Target, an alpha/beta hydrolase family protein from Vibrio: MHGINATALDFASLIEKVDQSKYQIWVFNYPSGLSLSLNSKGLNNLLHTVVTEYKVQQLHVVAHSMGGLIVTNSIRQCQIGQLCNFVSSITTISSPFGGVASAKQGVEYSPIVMPAWVDLNPDGKFIAELFGSKTKNHTPHFLAFGYNSGELFNTNSNDGVIDLSSQLSRPAQLNADQILGYDENHLSILDNDDLFEDLSEFWLRSEQE

Starting antibody Fv, numbered sequentially along each chain: VH: QVQLVQSGAEVKKPGESVKVSCKASGYPFIGYAMHWVRQAPGQGLEWMGWILPGTGITQYNEKFKGRVTITADKSTSTAYMELSSLRSEDTAVYYCARLLYYDDYWGQGTTVTVSS VL: DIQMTQSPSSLSASVGDRVTITCKASQNIYSYLAWYQQKPGKAPKLLISSASSLMSGVPSRFSGSGSGTDFTLTISSLQPEDFATYFCQQDLVWPLTFGQGTKVEIK

Structure prediction before any mutation:
Amino acid sequence: MHGINATALDFASLIEKVDQSKYQIWVFNYPSGLSLSLNSKGLNNLLHTVVTEYKVQQLHVVAHSMGGLIVTNSIRQCQIGQLCNFVSSITTISSPFGGVASAKQGVEYSPIVMPAWVDLNPDGKFIAELFGSKTKNHTPHFLAFGYNSGELFNTNSNDGVIDLSSQLSRPAQLNADQILGYDENHLSILDNDDLFEDLSEFWLRSEQE
Amino acid sequence: QVQLVQSGAEVKKPGESVKVSCKASGYPFIGYAMHWVRQAPGQGLEWMGWILPGTGITQYNEKFKGRVTITADKSTSTAYMELSSLRSEDTAVYYCARLLYYDDYWGQGTTVTVSS
Amino acid sequence: DIQMTQSPSSLSASVGDRVTITCKASQNIYSYLAWYQQKPGKAPKLLISSASSLMSGVPSRFSGSGSGTDFTLTISSLQPEDFATYFCQQDLVWPLTFGQGTKVEIK
Repeated sequence: MHGINATALDFASLIEKVDQSKYQIWVFNYPSGLSLSLNSKGLNNLLHTVVTEYKVQQLHVVAHSMGGLIVTNSIRQCQIGQLCNFVSSITTISSPFGGVASAKQGVEYSPIVMPAWVDLNPDGKFIAELFGSKTKNHTPHFLAFGYNSGELFNTNSNDGVIDLSSQLSRPAQLNADQILGYDENHLSILDNDDLFEDLSEFWLRSEQE
Repeated sequence: QVQLVQSGAEVKKPGESVKVSCKASGYPFIGYAMHWVRQAPGQGLEWMGWILPGTGITQYNEKFKGRVTITADKSTSTAYMELSSLRSEDTAVYYCARLLYYDDYWGQGTTVTVSS
Repeated sequence: DIQMTQSPSSLSASVGDRVTITCKASQNIYSYLAWYQQKPGKAPKLLISSASSLMSGVPSRFSGSGSGTDFTLTISSLQPEDFATYFCQQDLVWPLTFGQGTKVEIK
């Protein structure tokens, strides 16, 4: 029995499609205003507790948007100590691995700065070090990204859509074992049937290793 | 096992175009970026761009902007790089490559010679 | 674009020597640096990623160190098969950029 972790409440469609005779589903909710590093530590502590108390042998993690950064950093941290060998795969969906440009402007010009805005800065330390300090222990990573080939948005594309340059940053592409794109917006990608089929295949492949 | 097999050497005149192929086998072709890198004689390596074959999405080095086109044919697991308006300084060995943090695979290289 | 500068451009050494090659980035690239080996007439081959992570099948006499802007490749005891050209490459941003190379020759 394998655990599935979701970091966003928009996973209802994916949850409905999962074969729950084979997988148990776990949902992780986090305070979105806190620093991504603090949320990553919280995730590691929770995963350690859950795995040791429920004796989970294999875990697949699925994360959307900012959740993908939290999971990526969490796994990076625990791999240093070899504390997440039970994590069989990570899938990140439409995650801003290159940061979010508006977060940089928020930090520079806002009188009140949320800790998450500092971490989302494209030029900041969190984004820059997200895939750093590699070890020989690699967790299989499916990078799923959204694009819109059929519509012409204005050039600032700032209405909640994450730029391809952020989703497909150089370090993210180097880390990923599978990179697949879907003609979907930031939210509709979670409802895509092909994404679920690709995800299911990736899980089976990652379990056999 | 992963193999990247490129098309043969080409001799071209200035102003012509060249299209180099790279046939991949031994891995899921559509799930990885294919990079193109060139090396002029006695010189270092120069990244030209990449393609994600599943979507056709590309990114190019701006040095080659307007002259390079990278494409892929999913049905044959083959990537292509076309360089137009050739100049003598485009004489180089052209490589396709799959580049990851933990492993790299390179084609054997394709020599393109541009001379009058 | 991030400029990558290697030093020296060439060196002569004997089997058994310790060889050190340096690479400097024009801006902070953290640990996002790769080292490649290239033998004449062959494609490059990845030796080290993330500044210090040795690839599978690469002999332990190869090591990498550094972070920020200054990086070093070291061959602790040079072997006959190590005579080649070595390149550094930054992995942080597009476009990928390489150092000019360091040719290691037999003395």

Every structure and binding outcome described here is a computational prediction, not a measurement.

## Candidate 1

Is heavy-chain A33V with light-chain L96V likely to make the binder stickier toward the target?

Result: No, likely unchanged. In CDR-H1, V33 only grazes target Q173 and I179, while in CDR-L3, V96 packs against target R170 as leucine did. Heavy-chain L52 loses contact with target L168. The starting design remains the baseline.

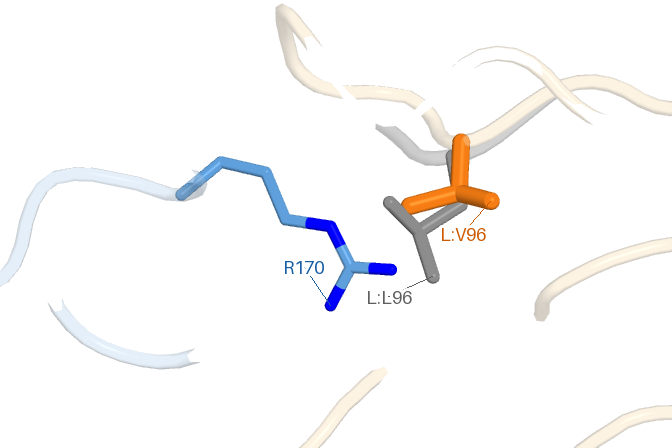
Light-chain L96V beside target R170, with the old side chain gray, the new one orange and target residues blue. Throughout, dashed lines are the polar contacts of just the one model drawn; some don't hold up in repeat predictions, and the text doesn't count them.

## Candidate 2

What does heavy-chain L100R do to predicted binding?

Result: It strengthens binding in the model. This CDR-H3 leucine only brushed target Q173, L174 and A176. The longer, positively charged arginine forms a salt bridge with target D177 and a hydrogen bond to the backbone of A176. Engaging this polar loop may help, although light-chain W94 loses its packing on target Q173. L100R enters the baseline.

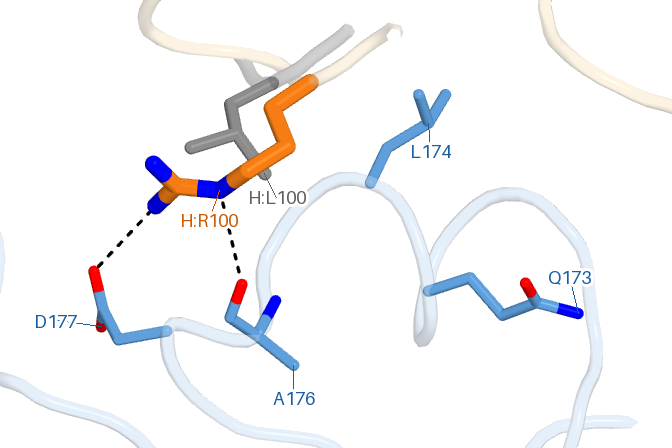
Heavy-chain L100R with target Q173, L174, A176 and D177.

## Candidate 3

What happens to predicted binding if we go with light-chain W94Y?

Result: It improves. In the baseline, this CDR-L3 tryptophan packs only against target R170. Tyrosine packs against both R170 and Q173, on a target helix, and hydrogen-bonds to them. A plausible reading is that the smaller ring fits better against these long side chains. W94Y is carried forward.

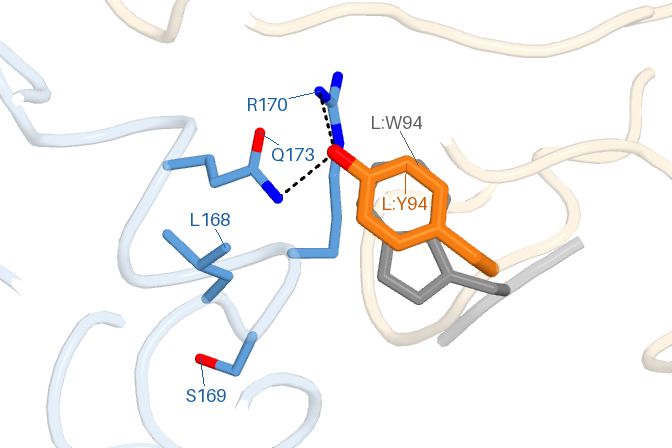
Light-chain W94Y with target L168, S169, R170 and Q173.

## Candidate 4

Is heavy-chain A33I likely to make the binder stickier?

Result: No, likely about the same. Isoleucine is large enough to pack against target Q173 and I179, and light-chain S50 gains contact with target K134. However, heavy-chain W50 and Q59 lose target T155, and heavy-chain L52 loses target L168. The extra bulk seems to trade some contacts for others, and A33 stays.

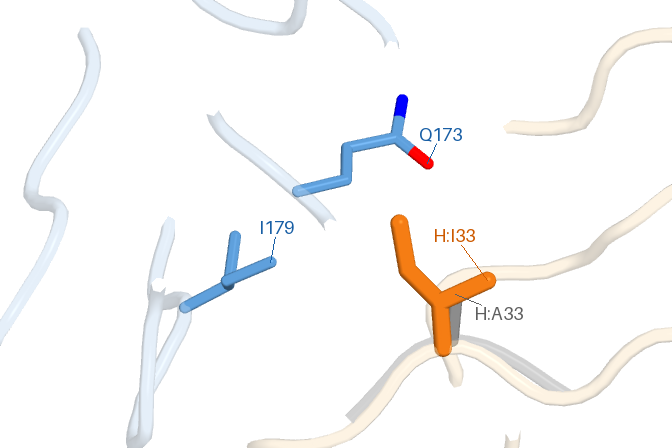
Heavy-chain A33I with target Q173 and I179.

## Candidate 5

What does heavy-chain L52I with light-chain S49N do to predicted binding?

Result: Nothing notable; it holds steady. In CDR-H2, I52 keeps the hydrophobic contact with target F145 and L168 but gives up I179. Framework S49 hardly reached target K134, and asparagine makes no lasting contact. Some hydrogen bonds to the target backbone also disappear, including that from heavy-chain R100 to A176, without evident cost. The baseline stands.

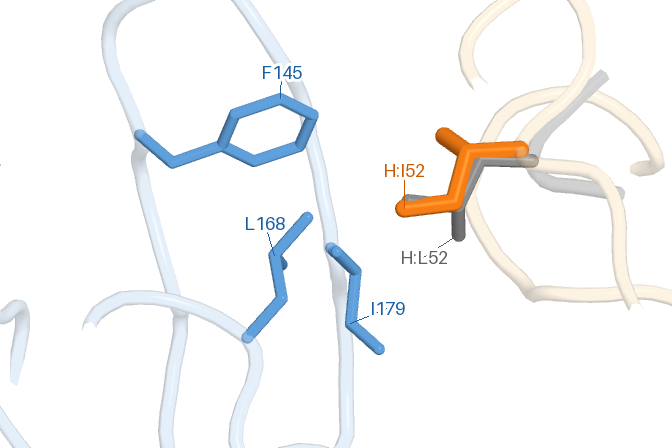
Heavy-chain L52I with target F145, L168 and I179.

## Candidate 6

What happens to predicted binding if we go with heavy-chain Y102D?

Result: Nothing really; it's roughly unchanged. This CDR-H3 tyrosine packs against target K134 and H138 and hydrogen-bonds to H138, whereas the short aspartate holds on to nothing. Neighboring heavy-chain Y101 takes over the H138 contacts, which may cushion the loss. Y102 stays.

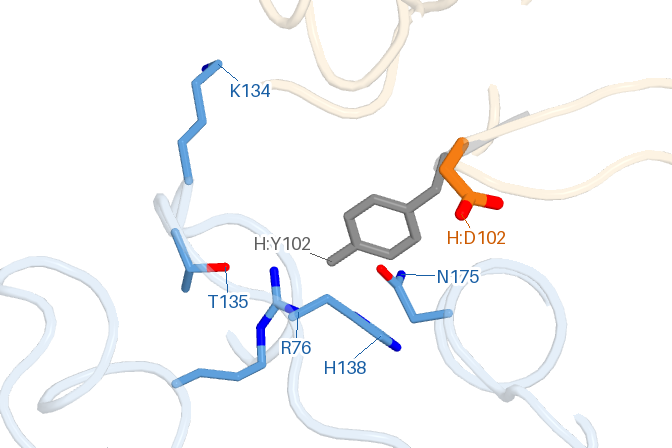
Heavy-chain Y102D with target K134, T135, H138 and N175.

## Candidate 7

Is heavy-chain G56P with light-chain Y94F likely to make the binder stickier?

Result: No, likely unchanged. G56 in CDR-H2 only skimmed target F153, while proline rests against target Y147. F94 keeps the packing on target R170 and Q173 but has no hydroxyl for hydrogen bonding. Heavy-chain I30 also loses target L180. The substitutions could each be neutral or could offset one another, and neither is kept.

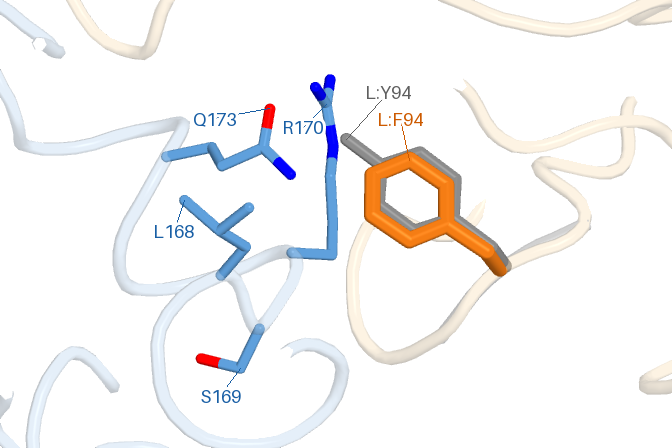
Light-chain Y94F with target L168, S169, R170 and Q173.

## Candidate 8

What does heavy-chain Y101F with light-chain M55I do to predicted binding?

Result: Nothing notable; it holds steady. In CDR-H3, F101 loses tyrosine's hydrogen bond to the backbone of target F131 but packs more broadly, against F131, K134, P171, L174 and N175. Its backbone hydrogen bond with target L174 survives. In CDR-L2, I55 gives up methionine's faint contact with target K134. The baseline is retained.

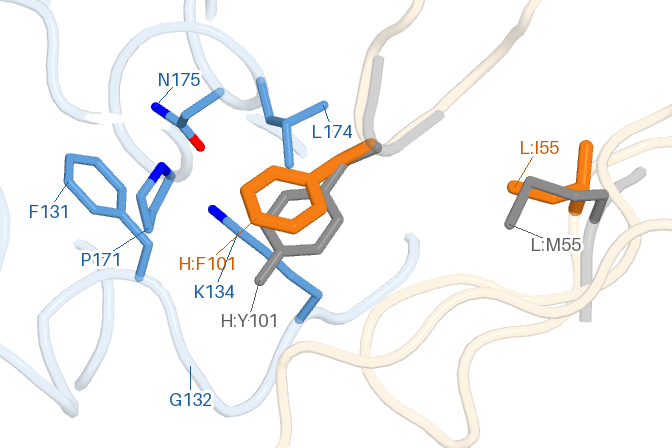
Heavy-chain Y101F and light-chain M55I with target F131, K134, P171, L174 and N175.

## Candidate 9

What happens to predicted binding if we go with light-chain Y94F alone?

Result: It's roughly unchanged. The hydrogen bonds to target R170 and Q173 vanish, while the ring still packs against both. With the hydroxyl now tested alone, we can infer that the advantage over tryptophan comes mainly from how the ring fits. Y94 stays.

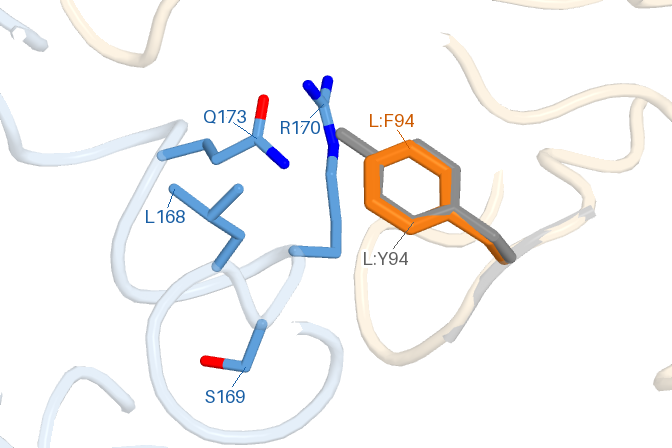
Light-chain Y94F alone, with target L168, S169, R170 and Q173.

## Candidate 10

Is light-chain Y32V likely to make the binder stickier?

Result: No, likely less sticky. This CDR-L1 tyrosine packs against target A128, F131, G132 and P171 and hydrogen-bonds to the backbone of A128, F131 and G132, where a helix gives way to a loop. Valine, short and nonpolar, loses all of this. New heavy-chain hydrogen bonds, from H35 to target R170 and from Y102 to target N175, apparently cannot compensate. The tyrosine stays.

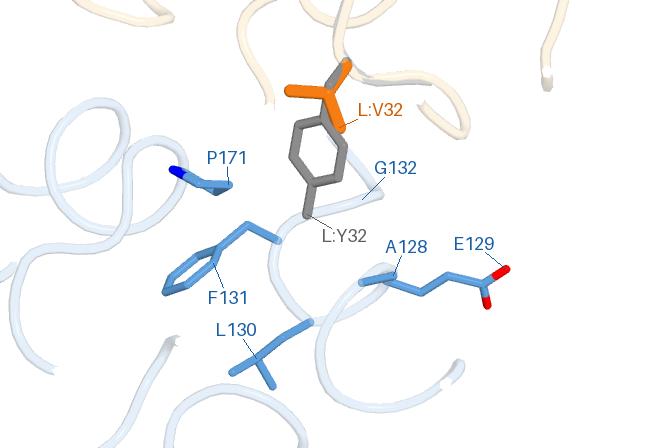
Light-chain Y32V with target A128, F131, G132 and P171.

## Candidate 11

What does heavy-chain L99E do to predicted binding?

Result: Nothing notable; it holds steady. This CDR-H3 leucine scarcely met target R170 and L174, and glutamate forms a salt bridge with R170. But that arginine already pairs with light-chain D91, so another acid may add little. Heavy-chain R100 and Y101 also lose hydrogen bonds to the backbone of target A176 and F131, respectively. L99 stays.

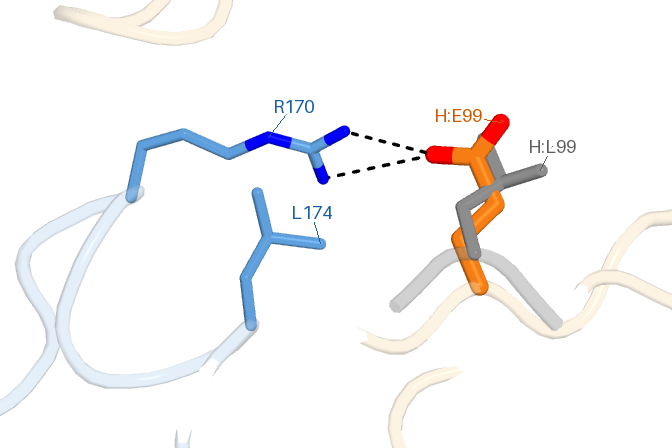
Heavy-chain L99E with target R170 and L174.

## Candidate 12

What happens to predicted binding if we go with heavy-chain I57V?

Result: Nothing really; it's roughly unchanged. This CDR-H2 isoleucine lies against a hydrophobic patch of target F145, Y147, F153 and L164. Valine, one carbon smaller, keeps only F145 and L164, which appears to be enough. The baseline keeps I57.

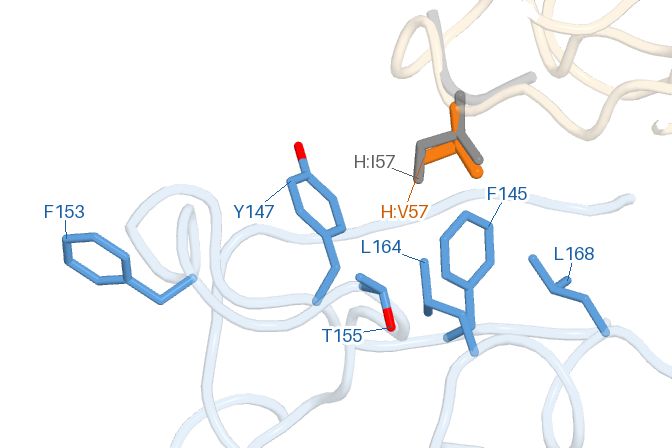
Heavy-chain I57V with target F145, Y147, F153 and L164.

## Candidate 13

Is light-chain D91L likely to make the binder stickier?

Result: No, likely less sticky. Leucine preserves this CDR-L3 position's packing on target L174 but cannot form aspartate's salt bridge with target R170. Leaving that charge unpartnered within the interface is the probable cost, even though heavy-chain Y101 and Y102 gain contacts with target N175. D91 stays.

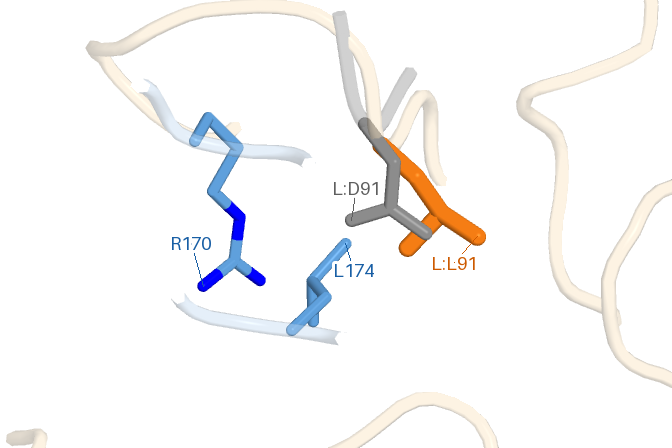
Light-chain D91L with target R170 and L174.

## Candidate 14

What does heavy-chain R100I do to predicted binding?

Result: Nothing notable; it holds steady. Isoleucine loses the salt bridge with target D177 and the hydrogen bond to target A176, and makes only glancing contacts, much as the original leucine did. The contacts do not explain why arginine beats leucine earlier yet ties with isoleucine here, so we cannot call the salt bridge essential. R100 stays.

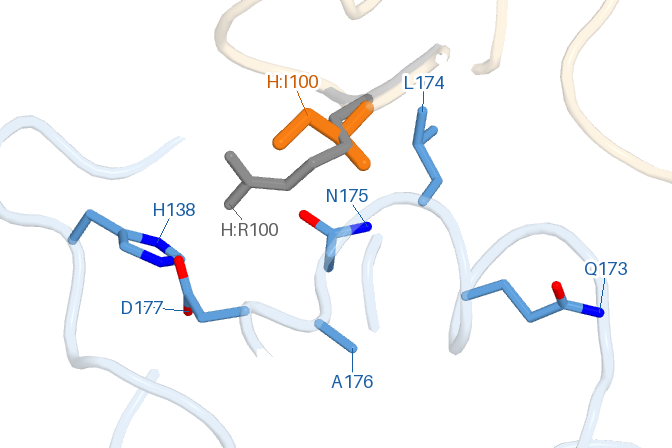
Heavy-chain R100I with target Q173, L174, A176 and D177.

## Candidate 15

What happens to predicted binding if we go with heavy-chain G31D/Y101A?

Result: It improves. In CDR-H1, D31 keeps glycine's backbone hydrogen bond with target I179 and adds packing and a hydrogen bond with Q178 on the same strand. A101 loses the hydrogen bond to target F131 but retains its backbone hydrogen bond and packing with target L174. Heavy-chain Y102 now engages target N175, perhaps using the freed space. Since neither substitution is tested alone, the credit belongs to the pair, and both enter the baseline.

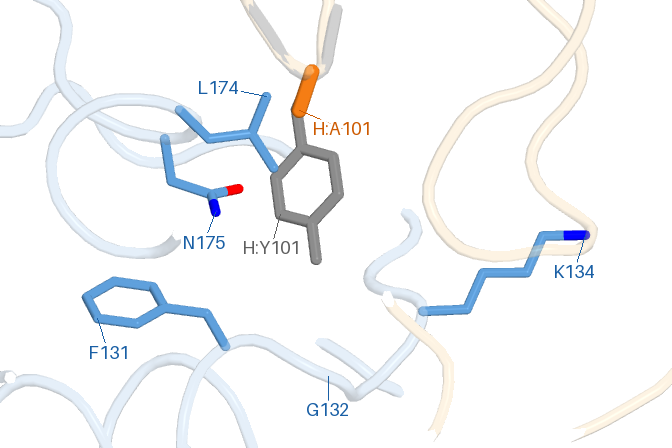
Heavy-chain Y101A with target F131, K134, L174 and N175.

## Candidate 16

Is heavy-chain I30L likely to make the binder stickier?

Result: No, likely unchanged. This CDR-H1 isoleucine packs against target L180, while the differently branched leucine only brushes I179 and L180. That packing seems to contribute little, and I30 stays.

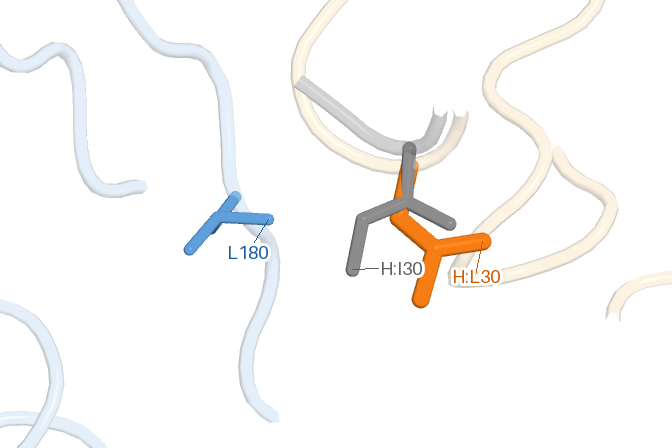
Heavy-chain I30L with target L180.

## Candidate 17

What does heavy-chain D31H/G54Q do to predicted binding?

Result: Nothing notable; it holds steady. H31 keeps the hydrogen bonds with target Q178 and I179 and adds packing on L180, suggesting that position 31 need not be acidic. In CDR-H2, where glycine made no lasting contact, Q54 packs against target L180 and G181 and hydrogen-bonds to the G181 backbone. These extra contacts bring no predicted gain, so neither substitution is kept.

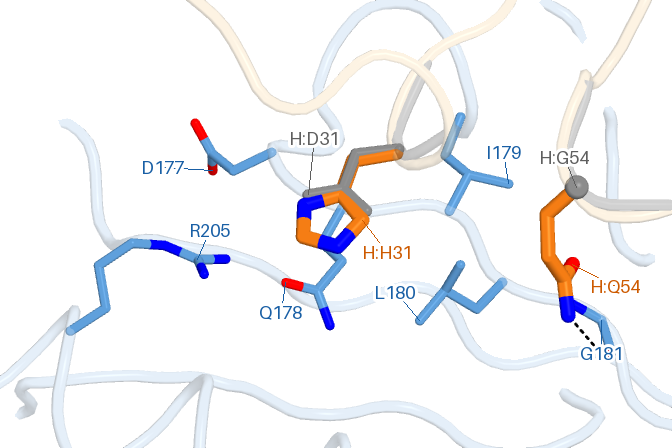
Heavy-chain D31H/G54Q with target Q178, I179, L180 and G181.

## The overall best design

Candidate 15 is the best, carrying heavy-chain G31D/L100R/Y101A and light-chain W94Y. It is predicted to bind far better than the starting design, and its interface is modelled with confidence.

Its sequence: VH: QVQLVQSGAEVKKPGESVKVSCKASGYPFIDYAMHWVRQAPGQGLEWMGWILPGTGITQYNEKFKGRVTITADKSTSTAYMELSSLRSEDTAVYYCARLRAYDDYWGQGTTVTVSS VL: DIQMTQSPSSLSASVGDRVTITCKASQNIYSYLAWYQQKPGKAPKLLISSASSLMSGVPSRFSGSGSGTDFTLTISSLQPEDFATYFCQQDLVYPLTFGQGTKVEIK

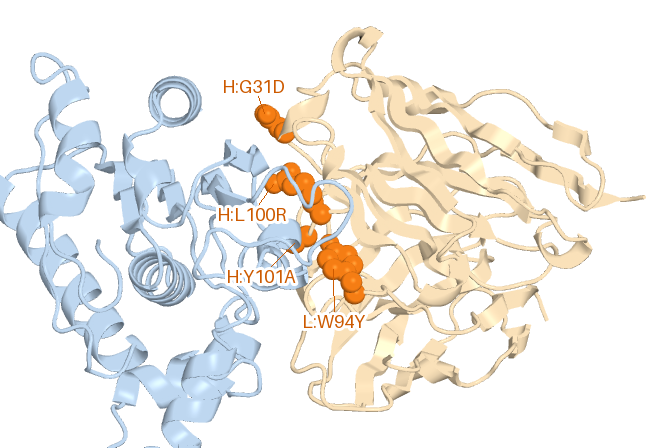
The whole final complex, with the target pale blue, the binder pale orange and side chains that differ from the start as orange spheres.

## What this target wants from a binder

The predictions most clearly favor two light-chain residues: a tyrosine at 32, to pack and hydrogen-bond around target A128, F131 and G132, and an aspartate at 91, to pair with target R170. At light-chain 94 they prefer tyrosine or phenylalanine to tryptophan against target R170 and Q173.

On the heavy chain, they favor a polar residue at 31, reaching target Q178, combined with a small one at 101, while both keep their backbone hydrogen bonds with target I179 and L174, respectively. Arginine suits position 100 beside target D177, though isoleucine does about as well. Hydrophobic side chains at 52 and 57 cover the patch around target F145 and tolerate conservative changes.

The predictions argue against replacing light-chain Y32 or D91 with aliphatic residues. They also give no reward for simply adding contacts, whether through more bulk at heavy-chain 33 or another acid beside target R170.